# Substitutions in a nanobody against a Natronorubrum Hsp20 protein

## The starting design

The starting design is a 120-residue nanobody that sits against an Hsp20/alpha crystallin family protein from Natronorubrum, mainly through its third binding loop, CDR3. Every structure here, and every gain, loss or tie, is a computed estimate and not a measurement.

Target sequence: MSSSSHTTSRSFPMRAVYDCAADQLTVVVDATPATVDDITVTVSSKQIQLRIDHGETAFEQTITPPVTPYVFTDDRNAVYNNGVLTISVGTTRRSER

Starting nanobody: QVQLQESGGGLVQAGGSLRLSCAASGSTSSINVMGWYRQAPGKEREFVAGITRGGSTSYADSVKGRFTISRDNDTVYLQMNSLKPEDTAVYYCAADSSSYNPRIMLHPYWGQGTQVTVSS

Structure prediction before any mutation:
């Protein structure tokens, strides 16, 4: 029996929304049908790294702050509910002077 | 603040075993989860195994049945059996004080990494 399964990174719709008034970046991913056990998130001041592995489907994304010299703050949260992963991270301008 | 020190890496033939250790020091009472990640050349760092303060464990599918994570106070261990060339990577210990899921590292502390090389 032949297999035609794909392991592409395009099976999970994602969008990132920056709220200037709150200085916050929100990433929303429809991870269905993956569960929280299929999802890996790491966050640093420079990036959010997201990976979803479900069956033969793989999804990897690296999300960076909207513009240089902005960085991610320690105000960070991630919630998985009913197949939707929401990552919220504060942003601030790094002082370069 | 937390400092992590890995040890136990090395060169081993396929089918062999290694045991990694990671000792945490500093403000270790705040650590909720500890775990192991790995990074092969040219690839992103990926989750391998994690353990909560309560003893719950999680494993990447690629290592289930071959790797076992355990914790003794502020030291976490990764027993790696039936090693494959695909397991070759730098292995990093991670700890996080703000998460209860070792796959979600919102404020990770990282060790310096230990090289594991599996030859065929």
């Amino acid at each position: 029996m032949s297999s035609s399964s794909h392991t592409t990174s395009r099976s999970f719709p994602m969008r990132a929304v920056y709220d200037c008034a709150a200085d916050q970046l929100t990433v929303v991913v429809d991870a269905t049908p993956a569960t929280v056990d299929d999802i890996t998130v790491t966050v640093s001041s420079k990036q959010i790294q997201l990976r979803i592995d479900h069956g033969e489907t793989a999804f990897e994304q690296t999300i960076t702050p909207p513009v240089t010299p902005y960085v991610f703050t320690d105000d960070r949260n991630a919630v998985y509910n009913n197949g939707v992963l929401t990552i919220s991270v504060g942003t601030t301008r790094r002082s370069e002077r | 603040q937390v400092q992590l020190q890995e040890s136990g890496g090395g060169l081993v033939q396929a089918g062999g075993s290694l045991r990694l250790s990671c000792a945490a020091s500093g403000s270790t009472s705040s650590i909720n989860v500890m775990g192991w990640y790995r990074q092969a050349p040219g690839k992103e760092r990926e989750f391998v195994a994690g353990i909560t303060r309560g003893g719950s464990t999680s494993y990447a599918d690629s290592v289930k049945g071959r790797f076992t994570i355990s914790r003794d106070n502020d030291t976490v261990y990764l027993q790696m059996n039936s090693l494959k060339p695909e397991d070759t990577a730098v292995y990093y210990c991670a700890a996080d004080s703000s998460s209860y899921n070792p796959r979600i590292m919102l404020h990770p502390y990282w060790g310096q990494g230990t090289q594991v090389t599996v030859s065929s």

Numbering is sequential along each chain, with no antibody scheme applied. The binder's R103 and M105 form backbone hydrogen bonds with the target strand containing V41 and V43, much as neighbouring strands pair in a sheet. Between them, I104 rests on target V41. The binder's L106 and H107 reach a second stretch of the target around R76, while framework residues Y37 and W110 lie against target T42.

## Round 1: M105L/H107S

Both substitutions fall in CDR3. Besides pairing with the target strand, M105 touches target T42. H107 lies against target D74 and R76 and hydrogen-bonds to the D74 backbone.

The variant ranks far worse, and no reliable binding pose emerges. Leucine adds a branch and serine removes a ring, but either could be responsible.

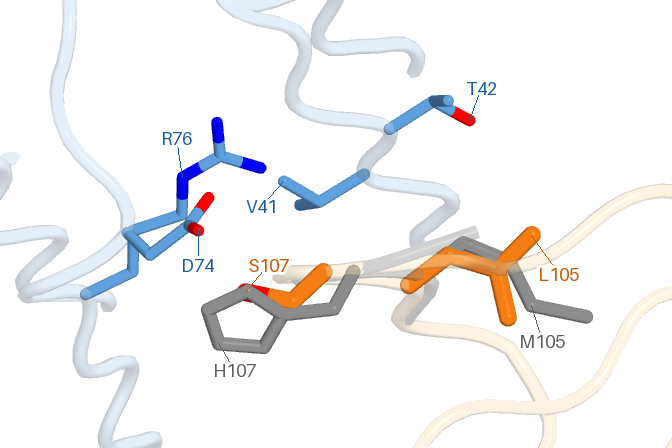
M105L/H107S near target V41, T42, D74 and R76, with old side chains gray, new ones orange and target residues blue. Throughout, dashed lines are the polar contacts of just the one model drawn; the text counts only contacts that most of the models share.

## Round 2: H107L

Here only H107, the binder's contact with target D74 and R76, changes.

Leucine is predicted to be very harmful, leaving the nanobody's placement uncertain. Its side chain cannot hydrogen-bond, and this design may depend on the histidine's bond to D74.

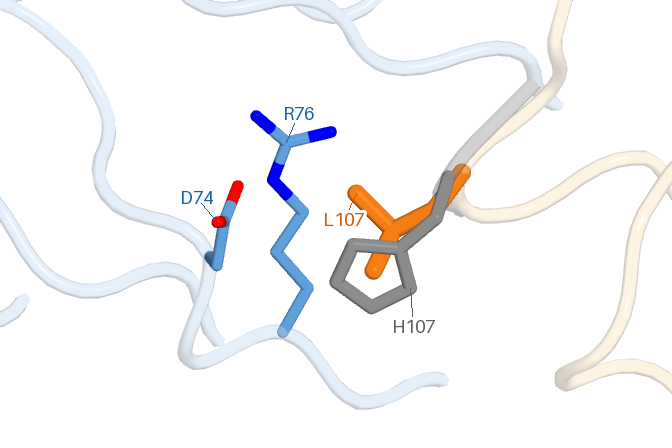
H107L beside target D74 and R76.

## Round 3: S98T

S98, earlier in CDR3, has no consistent contact with the target. Threonine keeps its hydroxyl and adds a methyl group.

This ranks better, and S98T enters the working design. T98 makes no lasting contact either, so the interface does not explain the gain. A branched side chain might help shape the loop.

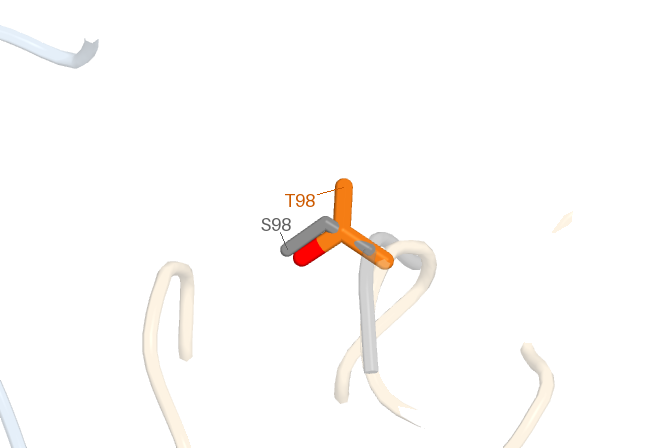
S98T, with no target residue close enough to be drawn.

## Round 4: H107L

With T98 in place, leucine again replaces the histidine that meets target D74 and R76.

The result ranks far worse than the working design and has no dependable pose. T98 apparently cannot make up for what the histidine supplies.

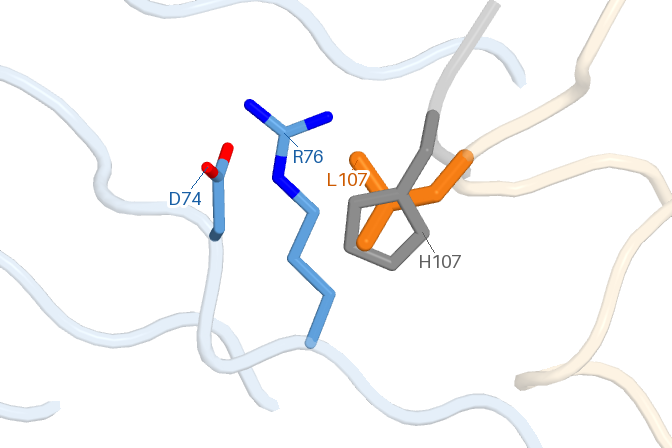
H107L next to target D74 and R76.

## Round 5: L106F

The binder's L106 nestles against target R76, N77 and A78, with a backbone hydrogen bond to R76. Phenylalanine is also hydrophobic, but larger and flat.

The substitution is predicted to be strongly harmful, and the complex cannot be modelled with confidence. The ring may be too bulky for this space.

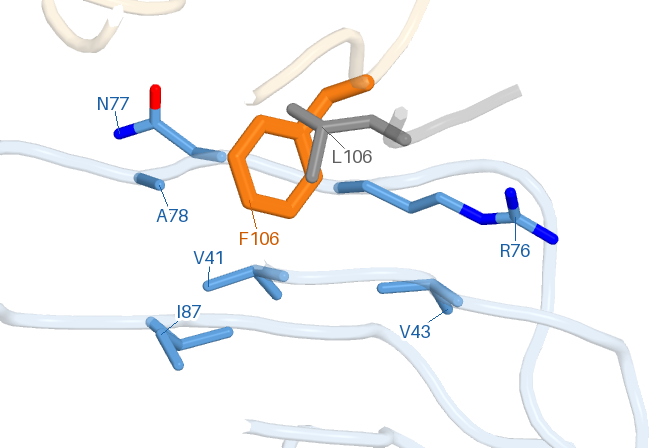
L106F among target V41, V43, R76, N77, A78 and I87.

## Round 6: N101Q/L106Y

In CDR3, N101 only grazes target V36, and glutamine lengthens it by one carbon. Tyrosine replaces L106 against target R76, N77 and A78.

Together they rank far worse, with no settled pose. Another ring at 106 is a plausible cause, although the two effects cannot be separated.

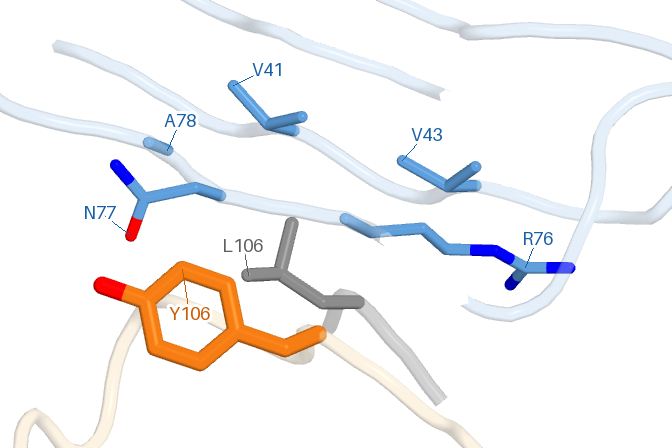
L106Y near target V41, V43, R76, N77 and A78.

## Round 7: N101Y/H107L

Tyrosine replaces N101 and its slight contact with target V36. Leucine replaces H107 at target D74 and R76.

The pair ranks far better, and the working design becomes S98T/N101Y/H107L. Y101 packs against target V36, V79 and Y80 and hydrogen-bonds to the Y80 backbone. L107 still lies on D74 and R76, without the histidine's hydrogen bond. The binder's M105 and W110 lose their contacts with target T42.

This variant differs from that of round 4 only by N101Y, so tyrosine makes the difference when leucine is at 107. Its ring probably provides an anchor on a hydrophobic patch that asparagine hardly reaches. Whether leucine now improves on histidine is untested.

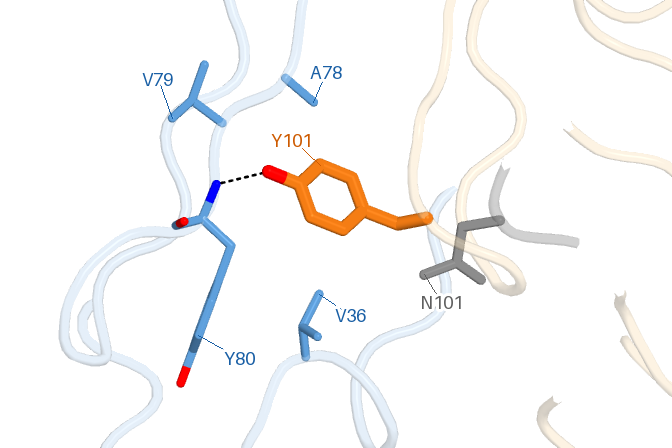
N101Y beside target V36, A78, V79 and Y80.

## Round 8: L106F

Phenylalanine is now tried with Y101 present. The L106 it replaces still sits on target R76, N77 and A78.

It ranks far worse and yields no trustworthy pose. The added anchor does not seem to offset a poor fit at 106.

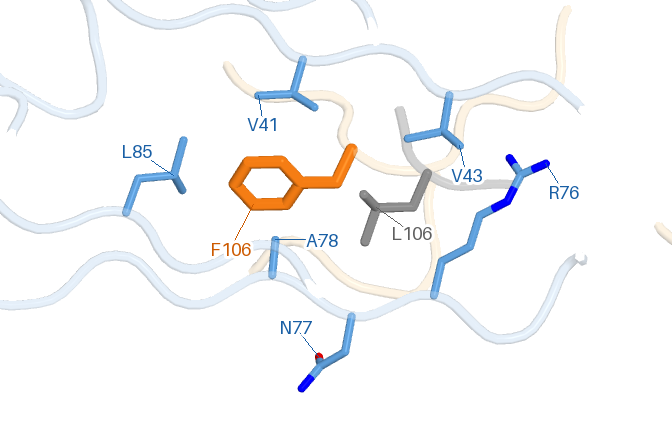
L106F among target V41, V43, R76, N77, A78 and L85.

## Round 9: L106W

Tryptophan, the largest side chain, takes the place of L106 against target R76, N77 and A78.

The change is predicted to be very harmful, and the binding mode is left unresolved. Crowding is again a likely reason.

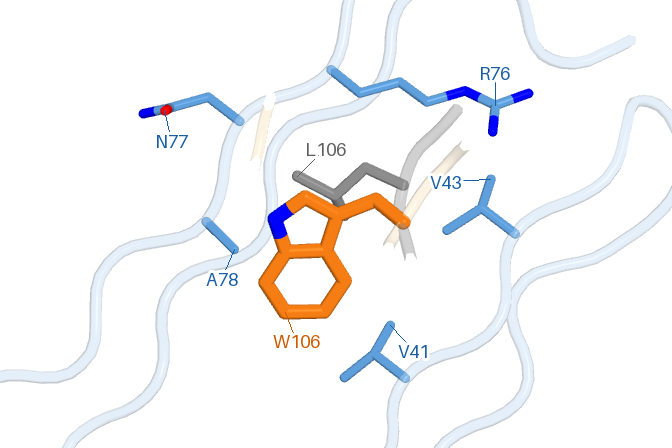
L106W near target V41, V43, R76, N77 and A78.

## Round 10: L107Y

The binder's L107 rests on target D74 and R76. Tyrosine returns a ring to this position.

The variant ranks worse, though it keeps a defined pose. Y107 touches the same target residues and gains no hydrogen bond, so the contacts give no clear reason for the drop.

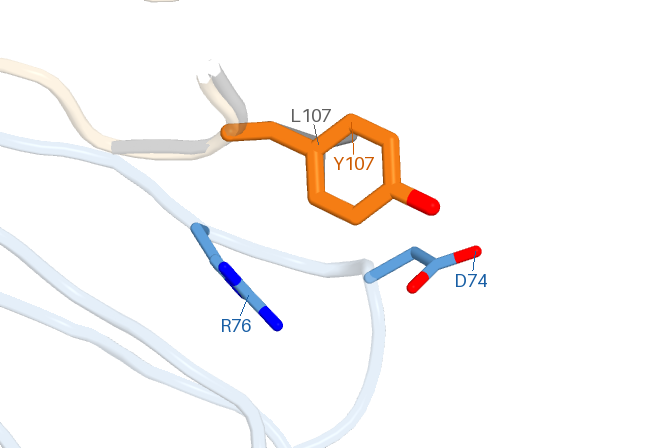
L107Y beside target D74 and R76.

## Round 11: Y101N/L107E

Y101, which covers target V36, V79 and Y80, reverts to asparagine. Glutamate replaces L107 next to the target's acidic D74 and basic R76.

This combination ranks far worse and cannot be placed reliably. Losing the tyrosine could be enough to explain that, so little can be concluded about glutamate.

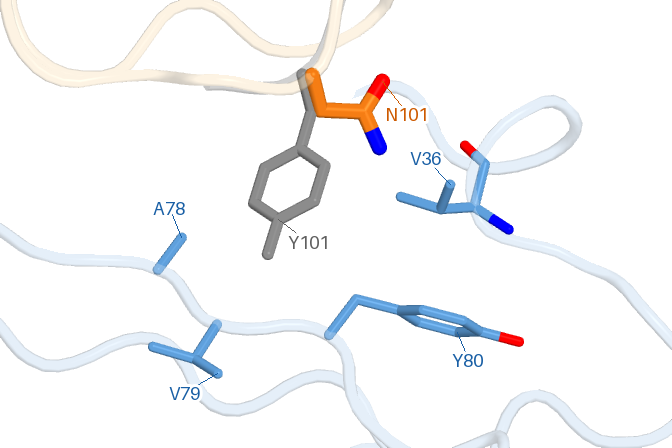
Y101N near target V36, A78, V79 and Y80.

## Round 12: M105P

In the working design, the binder's M105 contributes backbone hydrogen bonds to target V41 and V43. Proline takes its place.

The substitution is predicted to be severely harmful, with no convincing pose. Proline lacks a backbone NH and restricts the chain's shape, so it probably disrupts the strand pairing.

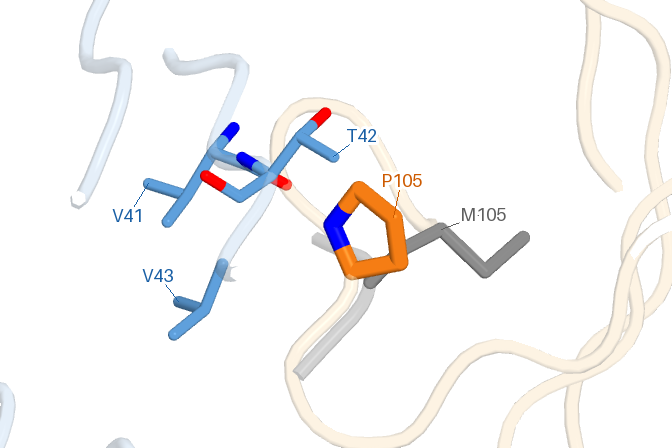
M105P against target V41, T42 and V43.

## Round 13: R103I

The binder's R103 lies on target D37 and I39. It hydrogen-bonds to T40 and the D37 backbone, and pairs backbone to backbone with V41.

Isoleucine ranks far worse, and the pose becomes uncertain. A purely hydrocarbon side chain may leave the target's polar groups here without a partner.

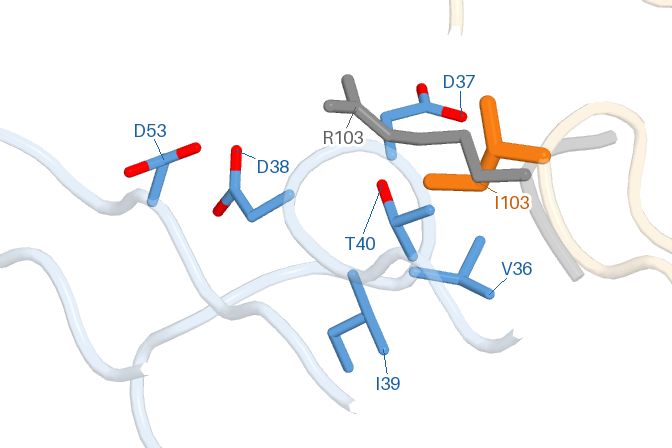
R103I near target V36, D37, D38, I39 and T40.

## Round 14: L106R

Arginine brings length and positive charge to the site where L106 meets target R76, N77 and A78.

The variant ranks far worse and lacks a credible pose. A charged group may be costly to bury here, especially near the target's own R76.

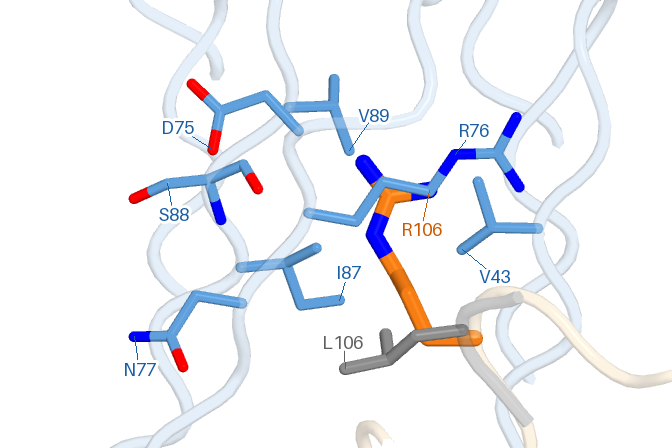
L106R among target V43, D75, R76, N77 and I87.

## Round 15: R103T

Threonine, branched like isoleucine but carrying a hydroxyl, replaces R103 along target D37, I39, T40 and V41.

This is predicted to be harmless. It ranks about the same, and the working design keeps arginine. T103 retains the D37 contact and the V41 pairing, and hydrogen-bonds to the backbone of target V36 and I39. Taken with round 13, this suggests that hydrogen bonding matters more here than charge or length.

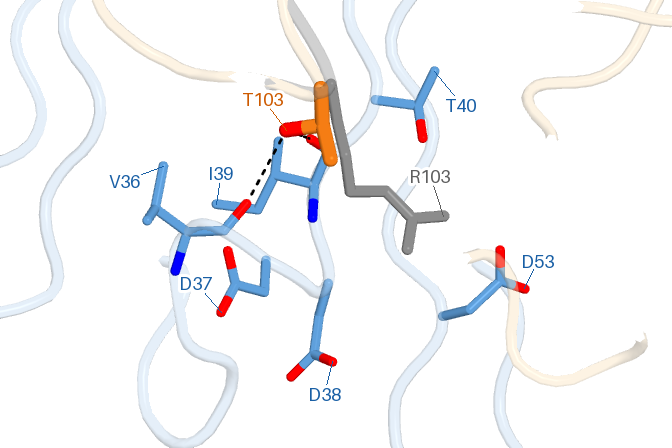
R103T near target V36, D37, D38, I39 and T40.

## Round 16: T98G/Y101N

Glycine replaces T98, which now just brushes target R76. Asparagine replaces Y101 on target V36, V79 and Y80.

The pair is predicted to be very harmful, and no firm pose is found. Every variant tried with N101 and L107 together has fared this way, so glycine's own effect remains unknown.

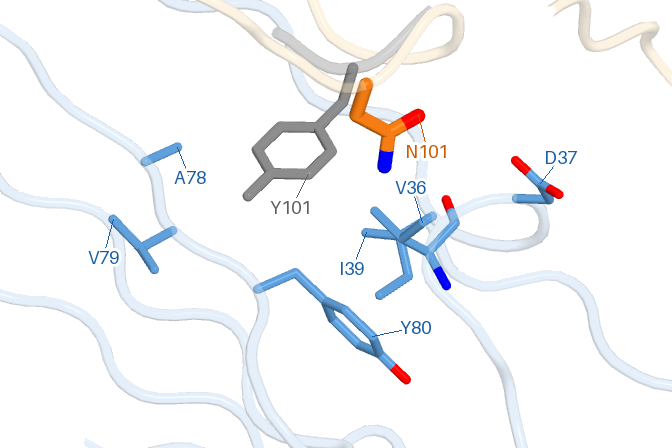
Y101N near target V36, D37, I39, A78, V79 and Y80.

## Round 17: L106G

Glycine removes the L106 side chain from its seat on target R76, N77 and A78.

The result ranks far worse, with no well-defined pose. Lost packing and a looser backbone may both contribute. Since larger residues also fare badly, the site appears to need a close fit.

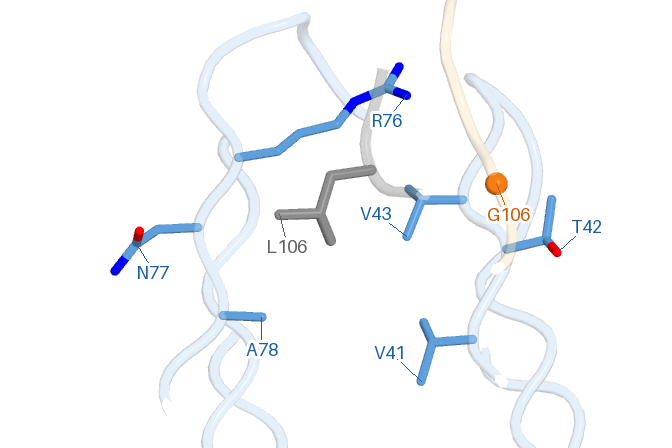
L106G near target V41, T42, V43, R76, N77 and A78.

## The final design

The best design is S98T/N101Y/H107L, from round 7. It ranks far better than the start and has a confidently predicted interface, in which framework residue F47 touches target T40.

Final nanobody: QVQLQESGGGLVQAGGSLRLSCAASGSTSSINVMGWYRQAPGKEREFVAGITRGGSTSYADSVKGRFTISRDNDTVYLQMNSLKPEDTAVYYCAADSTSYYPRIMLLPYWGQGTQVTVSS

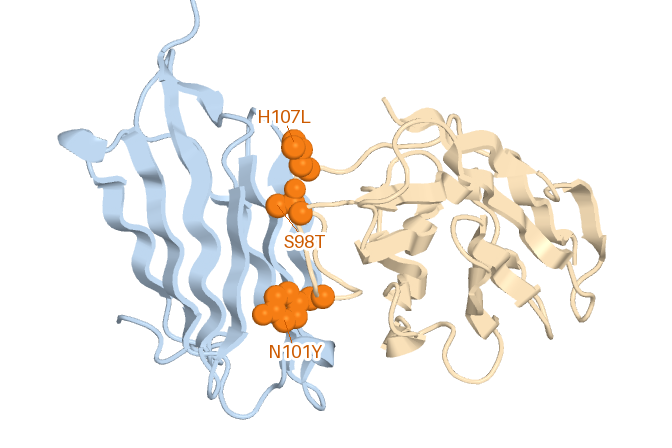
The whole final complex, with the target pale blue, the binder pale orange and the side chains that differ from the start as orange spheres.

## What this target wants from a binder

The predictions favor a CDR3 that pairs its backbone with target V41 and V43 through positions 103 and 105, with I104 resting on V41. On one side of this pairing, they favor tyrosine at 101, covering target V36, V79 and Y80. On the other, they favor leucine at 106, fitted against target R76, N77 and A78.

Position 103 appears to need a side chain that can hydrogen-bond, with arginine and threonine both serving. At 107, leucine ranks above tyrosine, but it is favored only in the company of Y101. Threonine is preferred to serine at 98, for reasons the contacts do not reveal.

The predictions argue against isoleucine at 103, proline at 105, and aromatic residues, arginine or glycine at 106. They also argue against giving up H107 while position 101 is still asparagine.